The target is ferrous iron transport protein A from a Nitrososphaeria archaeon.

Target sequence: MVERSMDYDAGSKPLNVYPLSIIEEGKTVKIVKIVGGRGLVRRLYEIGLLPGAEIQVLRNSKHGPVIIRNSLSGTFSLGFGVAKKIMVEVMQ

Starting antibody Fv, with VH and VL each numbered sequentially: VH: EVQLVESGGGLVQPGGSLRLSCAASGFTSDFDLIHWVRQAPGKGLEWVGAIWWDDGDTNYADSVKGRFTISADTSKNTAYLQMNSLRAEDTAVYYCARSYIPKNLGALDYWGQGTLVTVSS VL: DIQMTQSPSSLSASVGDRVTITCRASQVIIYLLAWYQQKPGKAPKLLIYAASRLQSGVPSRFSGSGSGTDFTLTISSLQPEDFATYYCQQDYTDPYTFGQGTKVEIK

Predicted starting complex, target first:
Amino acid sequence: MVERSMDYDAGSKPLNVYPLSIIEEGKTVKIVKIVGGRGLVRRLYEIGLLPGAEIQVLRNSKHGPVIIRNSLSGTFSLGFGVAKKIMVEVMQ
Amino acid sequence: EVQLVESGGGLVQPGGSLRLSCAASGFTSDFDLIHWVRQAPGKGLEWVGAIWWDDGDTNYADSVKGRFTISADTSKNTAYLQMNSLRAEDTAVYYCARSYIPKNLGALDYWGQGTLVTVSS
Amino acid sequence: DIQMTQSPSSLSASVGDRVTITCRASQVIIYLLAWYQQKPGKAPKLLIYAASRLQSGVPSRFSGSGSGTDFTLTISSLQPEDFATYYCQQDYTDPYTFGQGTKVEIK
Repeated sequence: MVERSMDYDAGSKPLNVYPLSIIEEGKTVKIVKIVGGRGLVRRLYEIGLLPGAEIQVLRNSKHGPVIIRNSLSGTFSLGFGVAKKIMVEVMQ
Repeated sequence: EVQLVESGGGLVQPGGSLRLSCAASGFTSDFDLIHWVRQAPGKGLEWVGAIWWDDGDTNYADSVKGRFTISADTSKNTAYLQMNSLRAEDTAVYYCARSYIPKNLGALDYWGQGTLVTVSS
Repeated sequence: DIQMTQSPSSLSASVGDRVTITCRASQVIIYLLAWYQQKPGKAPKLLIYAASRLQSGVPSRFSGSGSGTDFTLTISSLQPEDFATYYCQQDYTDPYTFGQGTKVEIK
């Protein structure tokens, strides 16, 4: 975020997109994209983690698995390496 | 100050191999992926593949999968494109470019100048 | 793979004209689309990311719009330095495909 706050122009707005791996517990986020190979993308899609999906971060110690809840498909544990490849937008 | 520089292009025979380098400076913590993009003479842009800087995870276009390998040496701030089993259709200017997801998602905001690879019999 | 189709393939216009280039994706890519400018002998330069967000340092006469499958790059008042080839690229999923390009020639 630091980079974005200093580069504000007329007509442009800060991009509010972050890796899931750094999202604070309790936040609700919307998946924007998954940056990974086809196998990873397929596995995440199968559990409802696709662009547009809303999920809640239940636990994130920032150095271990990220626990998330998708209201439609349940609760999942994502390894840190997977979570960093899921780009999300924080909901208000 | 922020710069990507490709090197290693040249003339090579079909079936041969060549390794390209992409030296990054000023980027020490400011990118997530290094991409390779190529452009055949007089043609458009074609994405070749990319590497995650921090864990080395890679993705490739189907046209190069199995023949090209992307790697990185973070101690030298350099990414590499190893090209094997080269074909005439691999003739192109090869660019490296970066994406930094927090800033521009997957868009390629910094590009090198390109290096020409010519594959001819 | 997602095919990106640009229209037109080329155009000629005068300084001061409003120029519009379109890009259509073969499937929904939401807003994950970038526009690049490339001048002869040079690397591409990012103009627009996330369909509509202007890259820092790019003149405000450039704008982007669209979502889903249909996207537009607009140059509101064409300048002599804007003659170039323009490419769209989807960054929704690999392979991160480009459109075939649109060459803009200044009359």

Every structure and outcome here is computed, and none has been confirmed by experiment.

VH L33, in CDR-H1, packs against target V35. Is VH L33M predicted to make the starting design, the first baseline, a weaker binder?

Prediction: No, binding is essentially unchanged. Methionine still packs on V35, so either hydrophobic side chain seems to serve. The pose shifts, with VH D30 forming a backbone hydrogen bond to target K84 and VH F31 reaching target P19, but there is no net gain and the baseline stays.

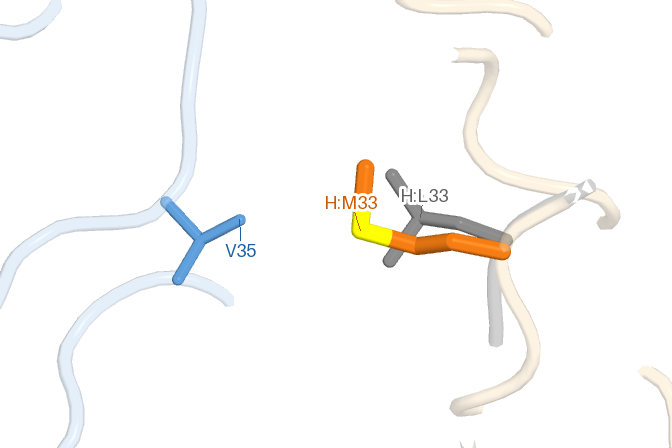
VH L33M beside target V35, with the old side chain gray, the new one orange and target residues blue. Only one of the repeated predictions is pictured each time, with dashes for its possible hydrogen bonds; only those that persist from model to model count as bonds in the text.

VL D94, in CDR-L3, grazes target G36 and R38. Would the binder be expected to bind better or worse after VL D94R?

Prediction: Neither, it should be similar. The arginine lies near the like charge of R38, the pose shifts, and VL A50 meets target L15. Since reversing the charge makes so little difference, the aspartate probably contributes little. The mutation is not kept.

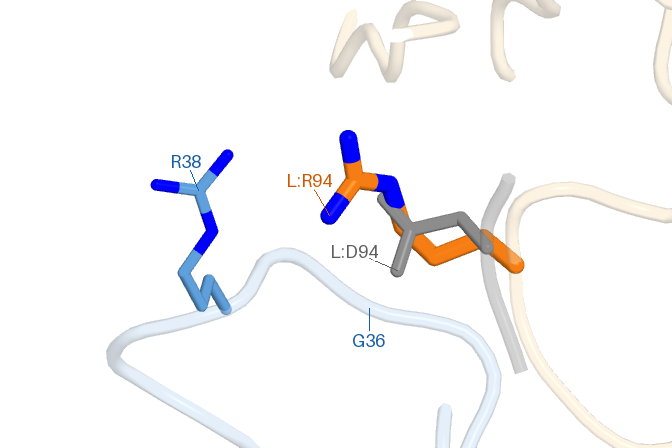
VL D94R with target G36 and R38.

VH W52, in CDR-H2, hydrogen-bonds to the backbone of target V35 and packs on V35 and K85. VH L105, in CDR-H3, rests on target L15 and V17. With VH W52F + VH L105S, is modelled binding tightened or loosened?

Prediction: Greatly loosened, by the look of it. No reliable pose emerges, and the pair is discarded. Phenylalanine lacks tryptophan's hydrogen-bond donor and serine offers little hydrophobic surface, but this design cannot separate their effects.

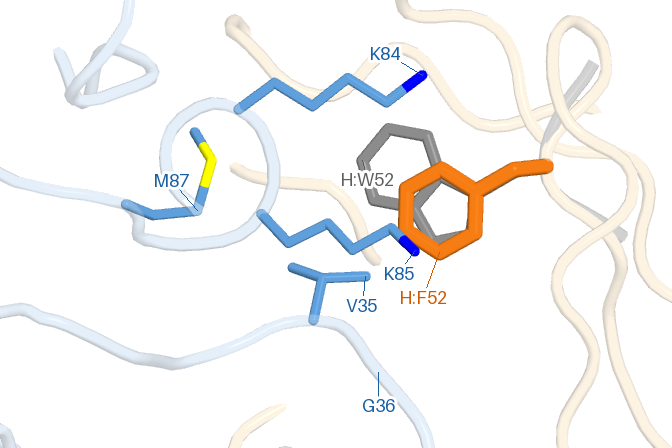
VH W52F with target V35, G36, K84, K85 and M87.

VL Y31, in CDR-L1, lightly touches target V32. If VL Y31F went into the binder, would the predicted complex be more or less stable?

Prediction: Less stable, so tyrosine stays. Phenylalanine actually packs more closely on V32, and the contacts therefore do not explain the loss. The missing hydroxyl may matter at this position.

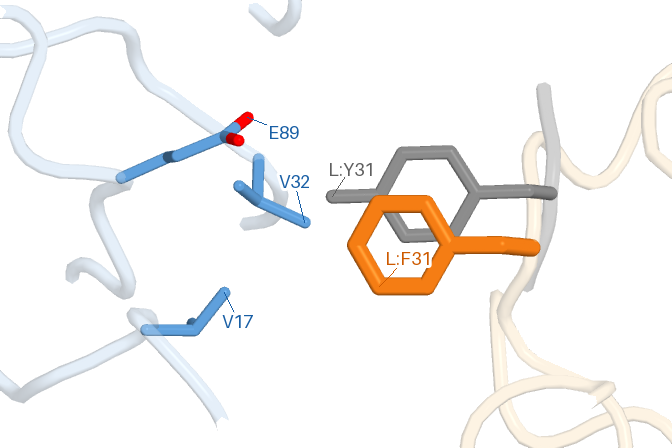
VL Y31F with target V17, V32 and E89.

VH K103, in CDR-H3, makes only glancing contact with target L15. Would you expect VH K103V to destabilise the complex?

Prediction: No, stability likely stays the same. Valine brushes target R4 instead. Neither side chain engages the target much, which suggests a peripheral position, and the baseline is unchanged.

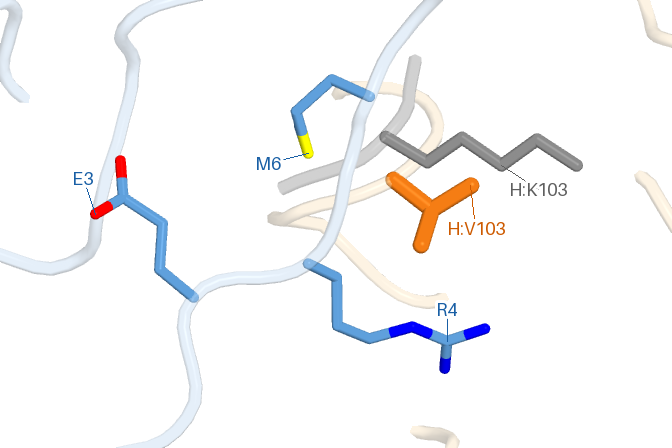
VH K103V with target E3, R4 and M6.

The baseline still has VL Y31 at the edge of target V32. Is VL Y31D predicted to make it a weaker binder?

Prediction: Yes, far weaker, and the mutation is dropped. The design has no dependable pose from which to read contacts. Aspartate removes the ring and may bring a negative charge near target E89. Taken with the phenylalanine result, this suggests that the whole tyrosine side chain is useful.

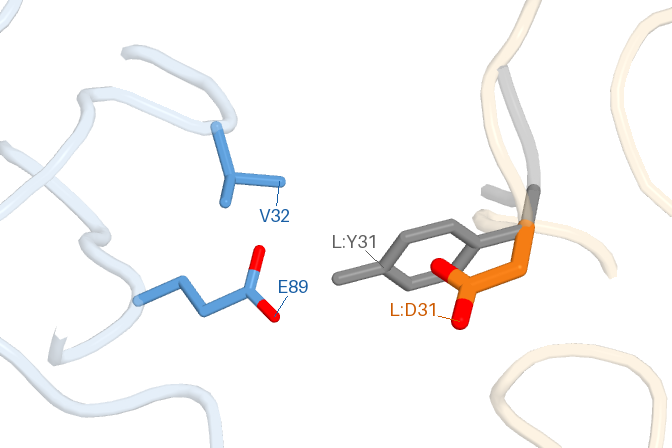
VL Y31D with target V32 and E89.

VH L105 lies against the hydrophobic target residues L15 and V17. Would the binder be expected to bind better or worse after VH L105V?

Prediction: Neither, it should be similar. The shorter valine keeps L15, gives up V17 and gains a backbone hydrogen bond to target K33. A smaller hydrophobic residue appears adequate, perhaps because the gain offsets the loss. Leucine remains in the baseline.

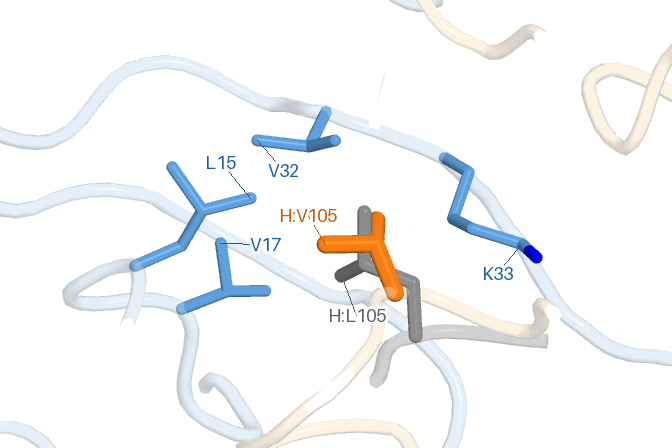
VH L105V with target L15, V17, V32 and K33.

VH P102, in CDR-H3, has no consistent contact with the target. With VH P102I, is modelled binding tightened or loosened?

Prediction: Tightened, by the look of it. Isoleucine packs on target P19, and VH F31 also settles against that residue. The likely benefit is burial of the nonpolar P19 ring, although removing the binder's proline may also free the loop. This design becomes the baseline.

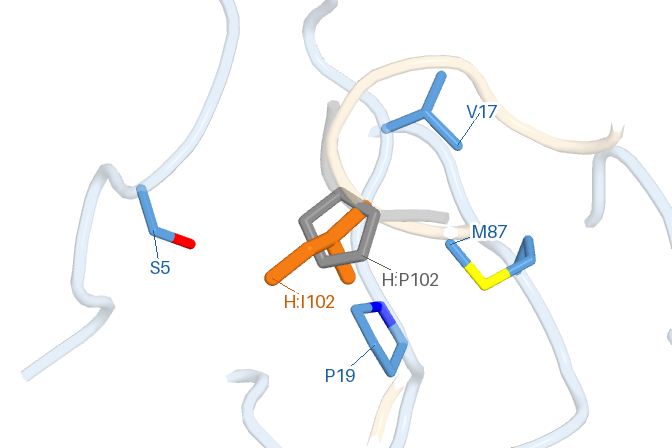
VH P102I with target S5, V17, P19 and M87.

VH I102 now sits against target P19. If VH I102V went into the binder, would the predicted complex be more or less stable?

Prediction: About equally stable. Valine preserves the P19 contact, so a compact, branched hydrophobic side chain seems sufficient even with one carbon fewer. The baseline keeps isoleucine.

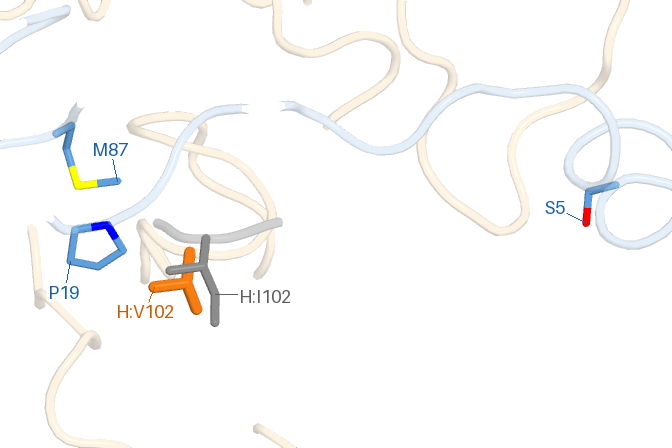
VH I102V with target S5, P19 and M87.

In this baseline, VH W52 packs on target V35, K84 and K85 and hydrogen-bonds to the V35 backbone. Would you expect VH W52L to destabilise the complex?

Prediction: Yes, the complex is likely destabilised by a wide margin. Leucine retains only the V35 packing. The pose shifts, breaking the salt bridge from VH D62 to target R38 and the packing of VL L32 on target K33. New contacts, VH I101 with K33 and VL Y31 with target E89, do not compensate. Tryptophan stays, its broad ring and hydrogen bond probably anchoring the pose.

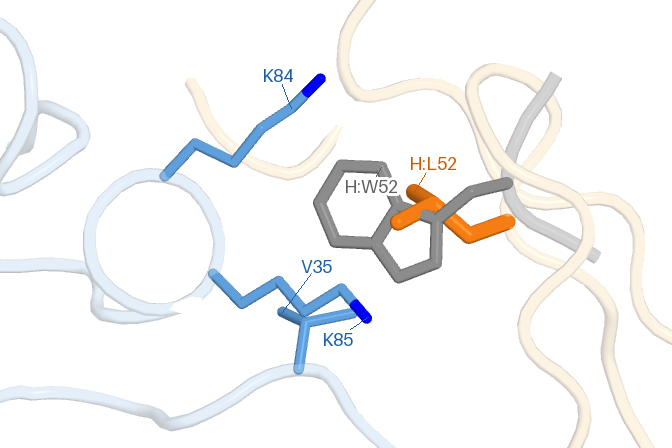
VH W52L with target V35, K84 and K85.

VH I102 has target P19 as its packing partner. Is VH I102Y predicted to make the baseline a weaker binder?

Prediction: Yes, weaker. Tyrosine touches both P19 and target I22, yet the extra contact brings no benefit. Given that isoleucine and valine perform alike, the site may suit a compact aliphatic group better than a large ring with a polar tip. Isoleucine is retained.

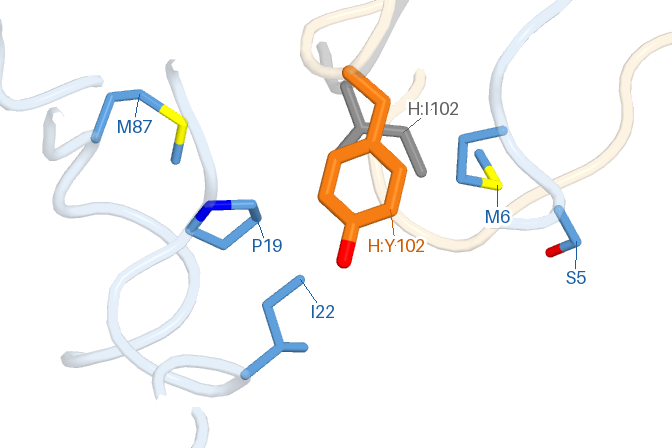
VH I102Y with target S5, M6, P19, I22 and M87.

VH D30, in CDR-H1, skims target K84, while VL I30, in CDR-L1, skims target V32. Would the binder be expected to bind better or worse after VH D30I + VL I30L?

Prediction: Neither, it should be similar. VH I30 packs on target F80 and makes a backbone hydrogen bond to K84, which VH F31 now packs against too. VL L30 remains at the fringe of V32. These contacts may be too peripheral to matter, and neither mutation is carried forward.

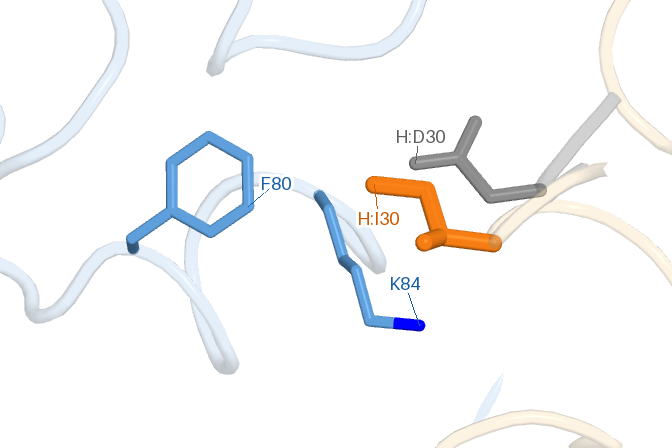
VH D30I with target F80 and K84.

VL L32, in CDR-L1, packs against target V32 and K33. With VL L32F, is modelled binding tightened or loosened?

Prediction: Tightened, by the look of it. Phenylalanine keeps both partners, and three more contacts form around K33: a salt bridge from VL D91, packing from VL Y92 and a backbone hydrogen bond from VH L105. The flat ring may help hold the lysine's long side chain where its neighbours can engage it. This design is the new baseline.

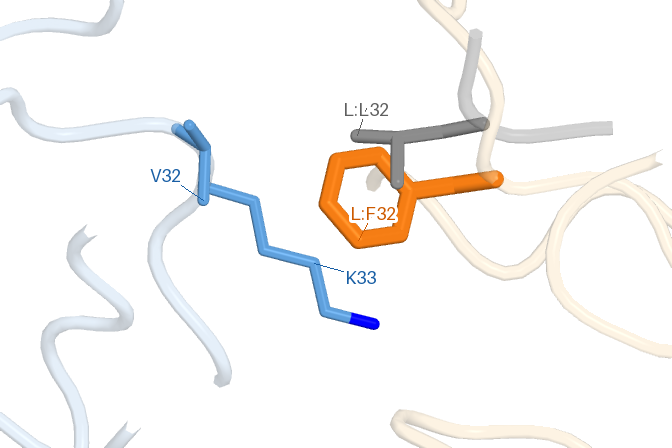
VL L32F with target V32 and K33.

In CDR-L3, VL Y92 packs on target K33 and P51, and VL Y96 brushes target V35 and G36. If VL Y92I + VL Y96N went into the binder, would the predicted complex be more or less stable?

Prediction: Less stable, so both tyrosines stay. VL I92 only grazes target V32, K33 and I34, VL N96 makes no lasting contact, and VH L105 loses its hydrogen bond to K33. Reduced aromatic cover around K33 is a plausible cause, though neither mutation is tested alone.

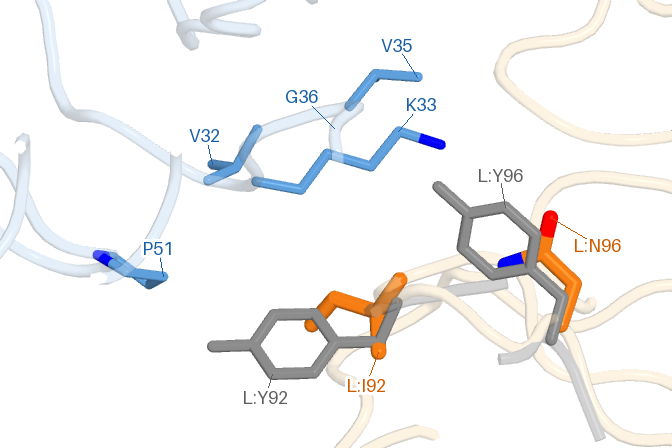
VL Y92I + VL Y96N with target V32, K33, V35, G36 and P51.

VH Y100, in CDR-H3, has no stable target contact, and VL D94 lightly touches target G36, G37 and R38. Would you expect VH Y100D + VL D94S to destabilise the complex?

Prediction: No, the complex is likely stabilised, and both mutations join the baseline. VH D100 still makes no regular contact, and VL S94 just grazes G36. VH I101 gains packing on target V35, while VH N59 trades its hydrogen bond to the G37 backbone for packing there. The benefit may be indirect, but the contacts do not clearly explain it, and neither mutation can be credited alone.

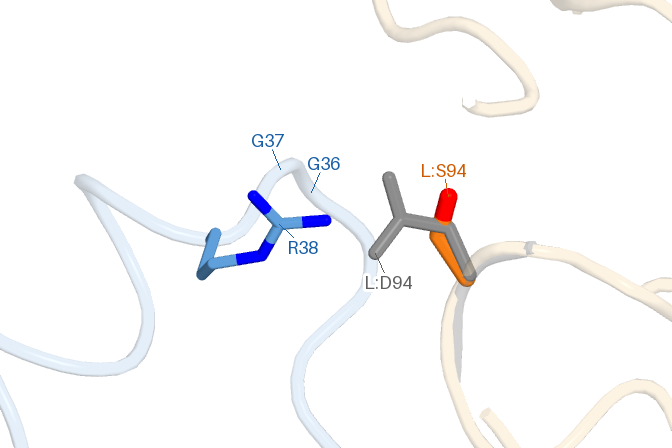
VL D94S with target G36, G37 and R38.

VH L105 now combines packing on target L15 and V17 with a backbone hydrogen bond to target K33. Is VH L105N predicted to make the baseline a weaker binder?

Prediction: Yes, weaker. Asparagine keeps the backbone bond but loses both packing contacts, and a new hydrogen bond from VL Y31 to target E89 does not make up for them. Since valine was tolerated earlier, hydrophobic character probably matters more than exact size. Leucine stays.

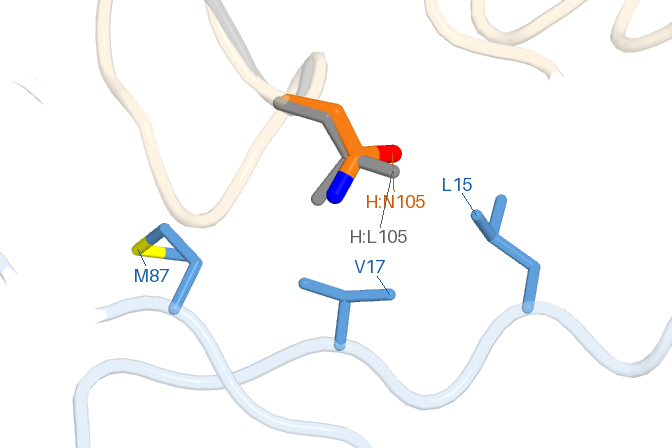
VH L105N with target L15, V17 and M87.

VH F31, in CDR-H1, packs on target P19, I22 and K84. Would the binder be expected to bind better or worse after VH F31Y?

Prediction: Neither, it should be similar. Tyrosine keeps P19 and K84 and exchanges the I22 contact for a hydrogen bond to target S21, while VH D30 picks up target F80. The shared aromatic ring likely does most of the work. The baseline is unchanged.

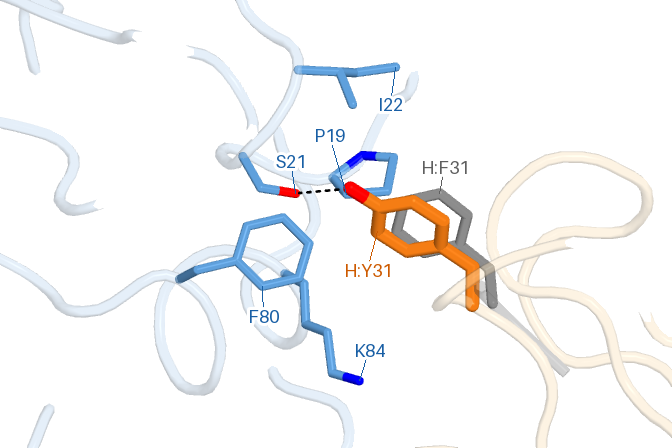
VH F31Y with target P19, S21, I22, F80 and K84.

VL I30 makes slight contact with target V32. With VL I30L on its own, is modelled binding tightened or loosened?

Prediction: Seemingly neither. Leucine packs more fully on V32, but the two similar hydrophobic side chains appear interchangeable here. The mutation is not kept.

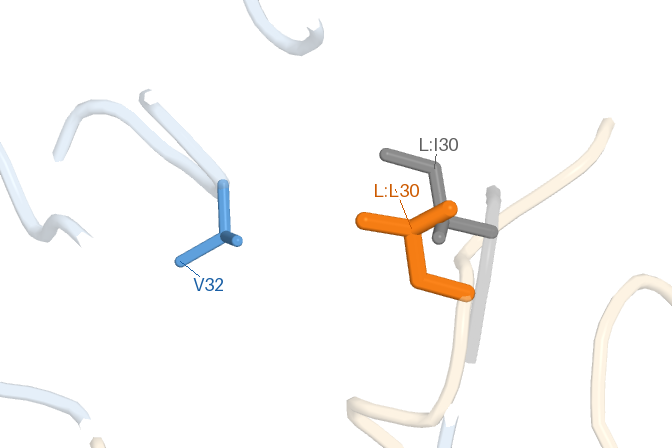
VL I30L with target V32.

The best design overall carries VH Y100D + VH P102I + VL L32F + VL D94S. It is predicted to bind far better than the starting design, with a confidently modelled interface.

Final sequence: VH: EVQLVESGGGLVQPGGSLRLSCAASGFTSDFDLIHWVRQAPGKGLEWVGAIWWDDGDTNYADSVKGRFTISADTSKNTAYLQMNSLRAEDTAVYYCARSDIIKNLGALDYWGQGTLVTVSS VL: DIQMTQSPSSLSASVGDRVTITCRASQVIIYFLAWYQQKPGKAPKLLIYAASRLQSGVPSRFSGSGSGTDFTLTISSLQPEDFATYYCQQDYTSPYTFGQGTKVEIK

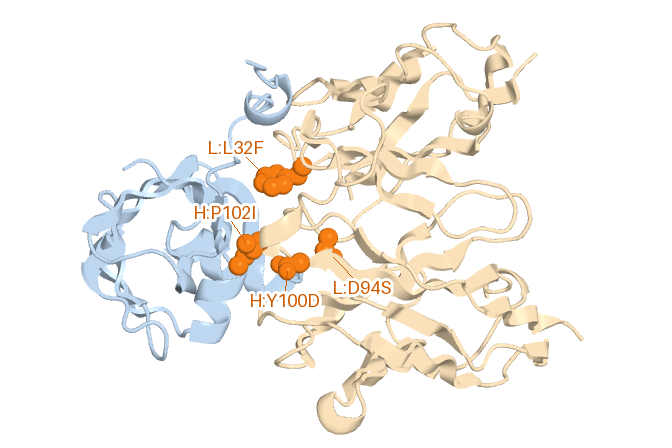
The whole final complex, with the target pale blue, the binder pale orange and the side chains that differ from the start as orange spheres.

The predictions favor a binder that covers the target's exposed strands with hydrophobic side chains and meets its basic residues with acids. Tryptophan at VH 52 appears central, packing on target V35, K84 and K85 and bonding to the V35 backbone. Around it, VH D54 pairs with target K84, VH D55 and D57 with K85, and VH D62 with R38, although these acids were never varied.

At target P19, the predictions favor isoleucine or valine at VH 102 and accept either phenylalanine or tyrosine at VH 31, with VH I101 bridging target P19, V35 and M87. The target's L15 and V17 patch suits leucine or valine at VH 105, while VL R53 holds the adjoining K13 to L15 loop. Target K33 is best served by phenylalanine at VL 32, alongside VL Y92 and the salt bridge from VL D91. Tyrosine is preferred at VL 31, and VH D100 and VL S94 are supported only as a pair.

The changes to avoid are leucine at VH 52, asparagine at VH 105, tyrosine or a return to proline at VH 102, phenylalanine or aspartate at VL 31, and the pairs VH W52F + VH L105S and VL Y92I + VL Y96N. Extra contacts at the rim are not enough by themselves to improve predicted binding.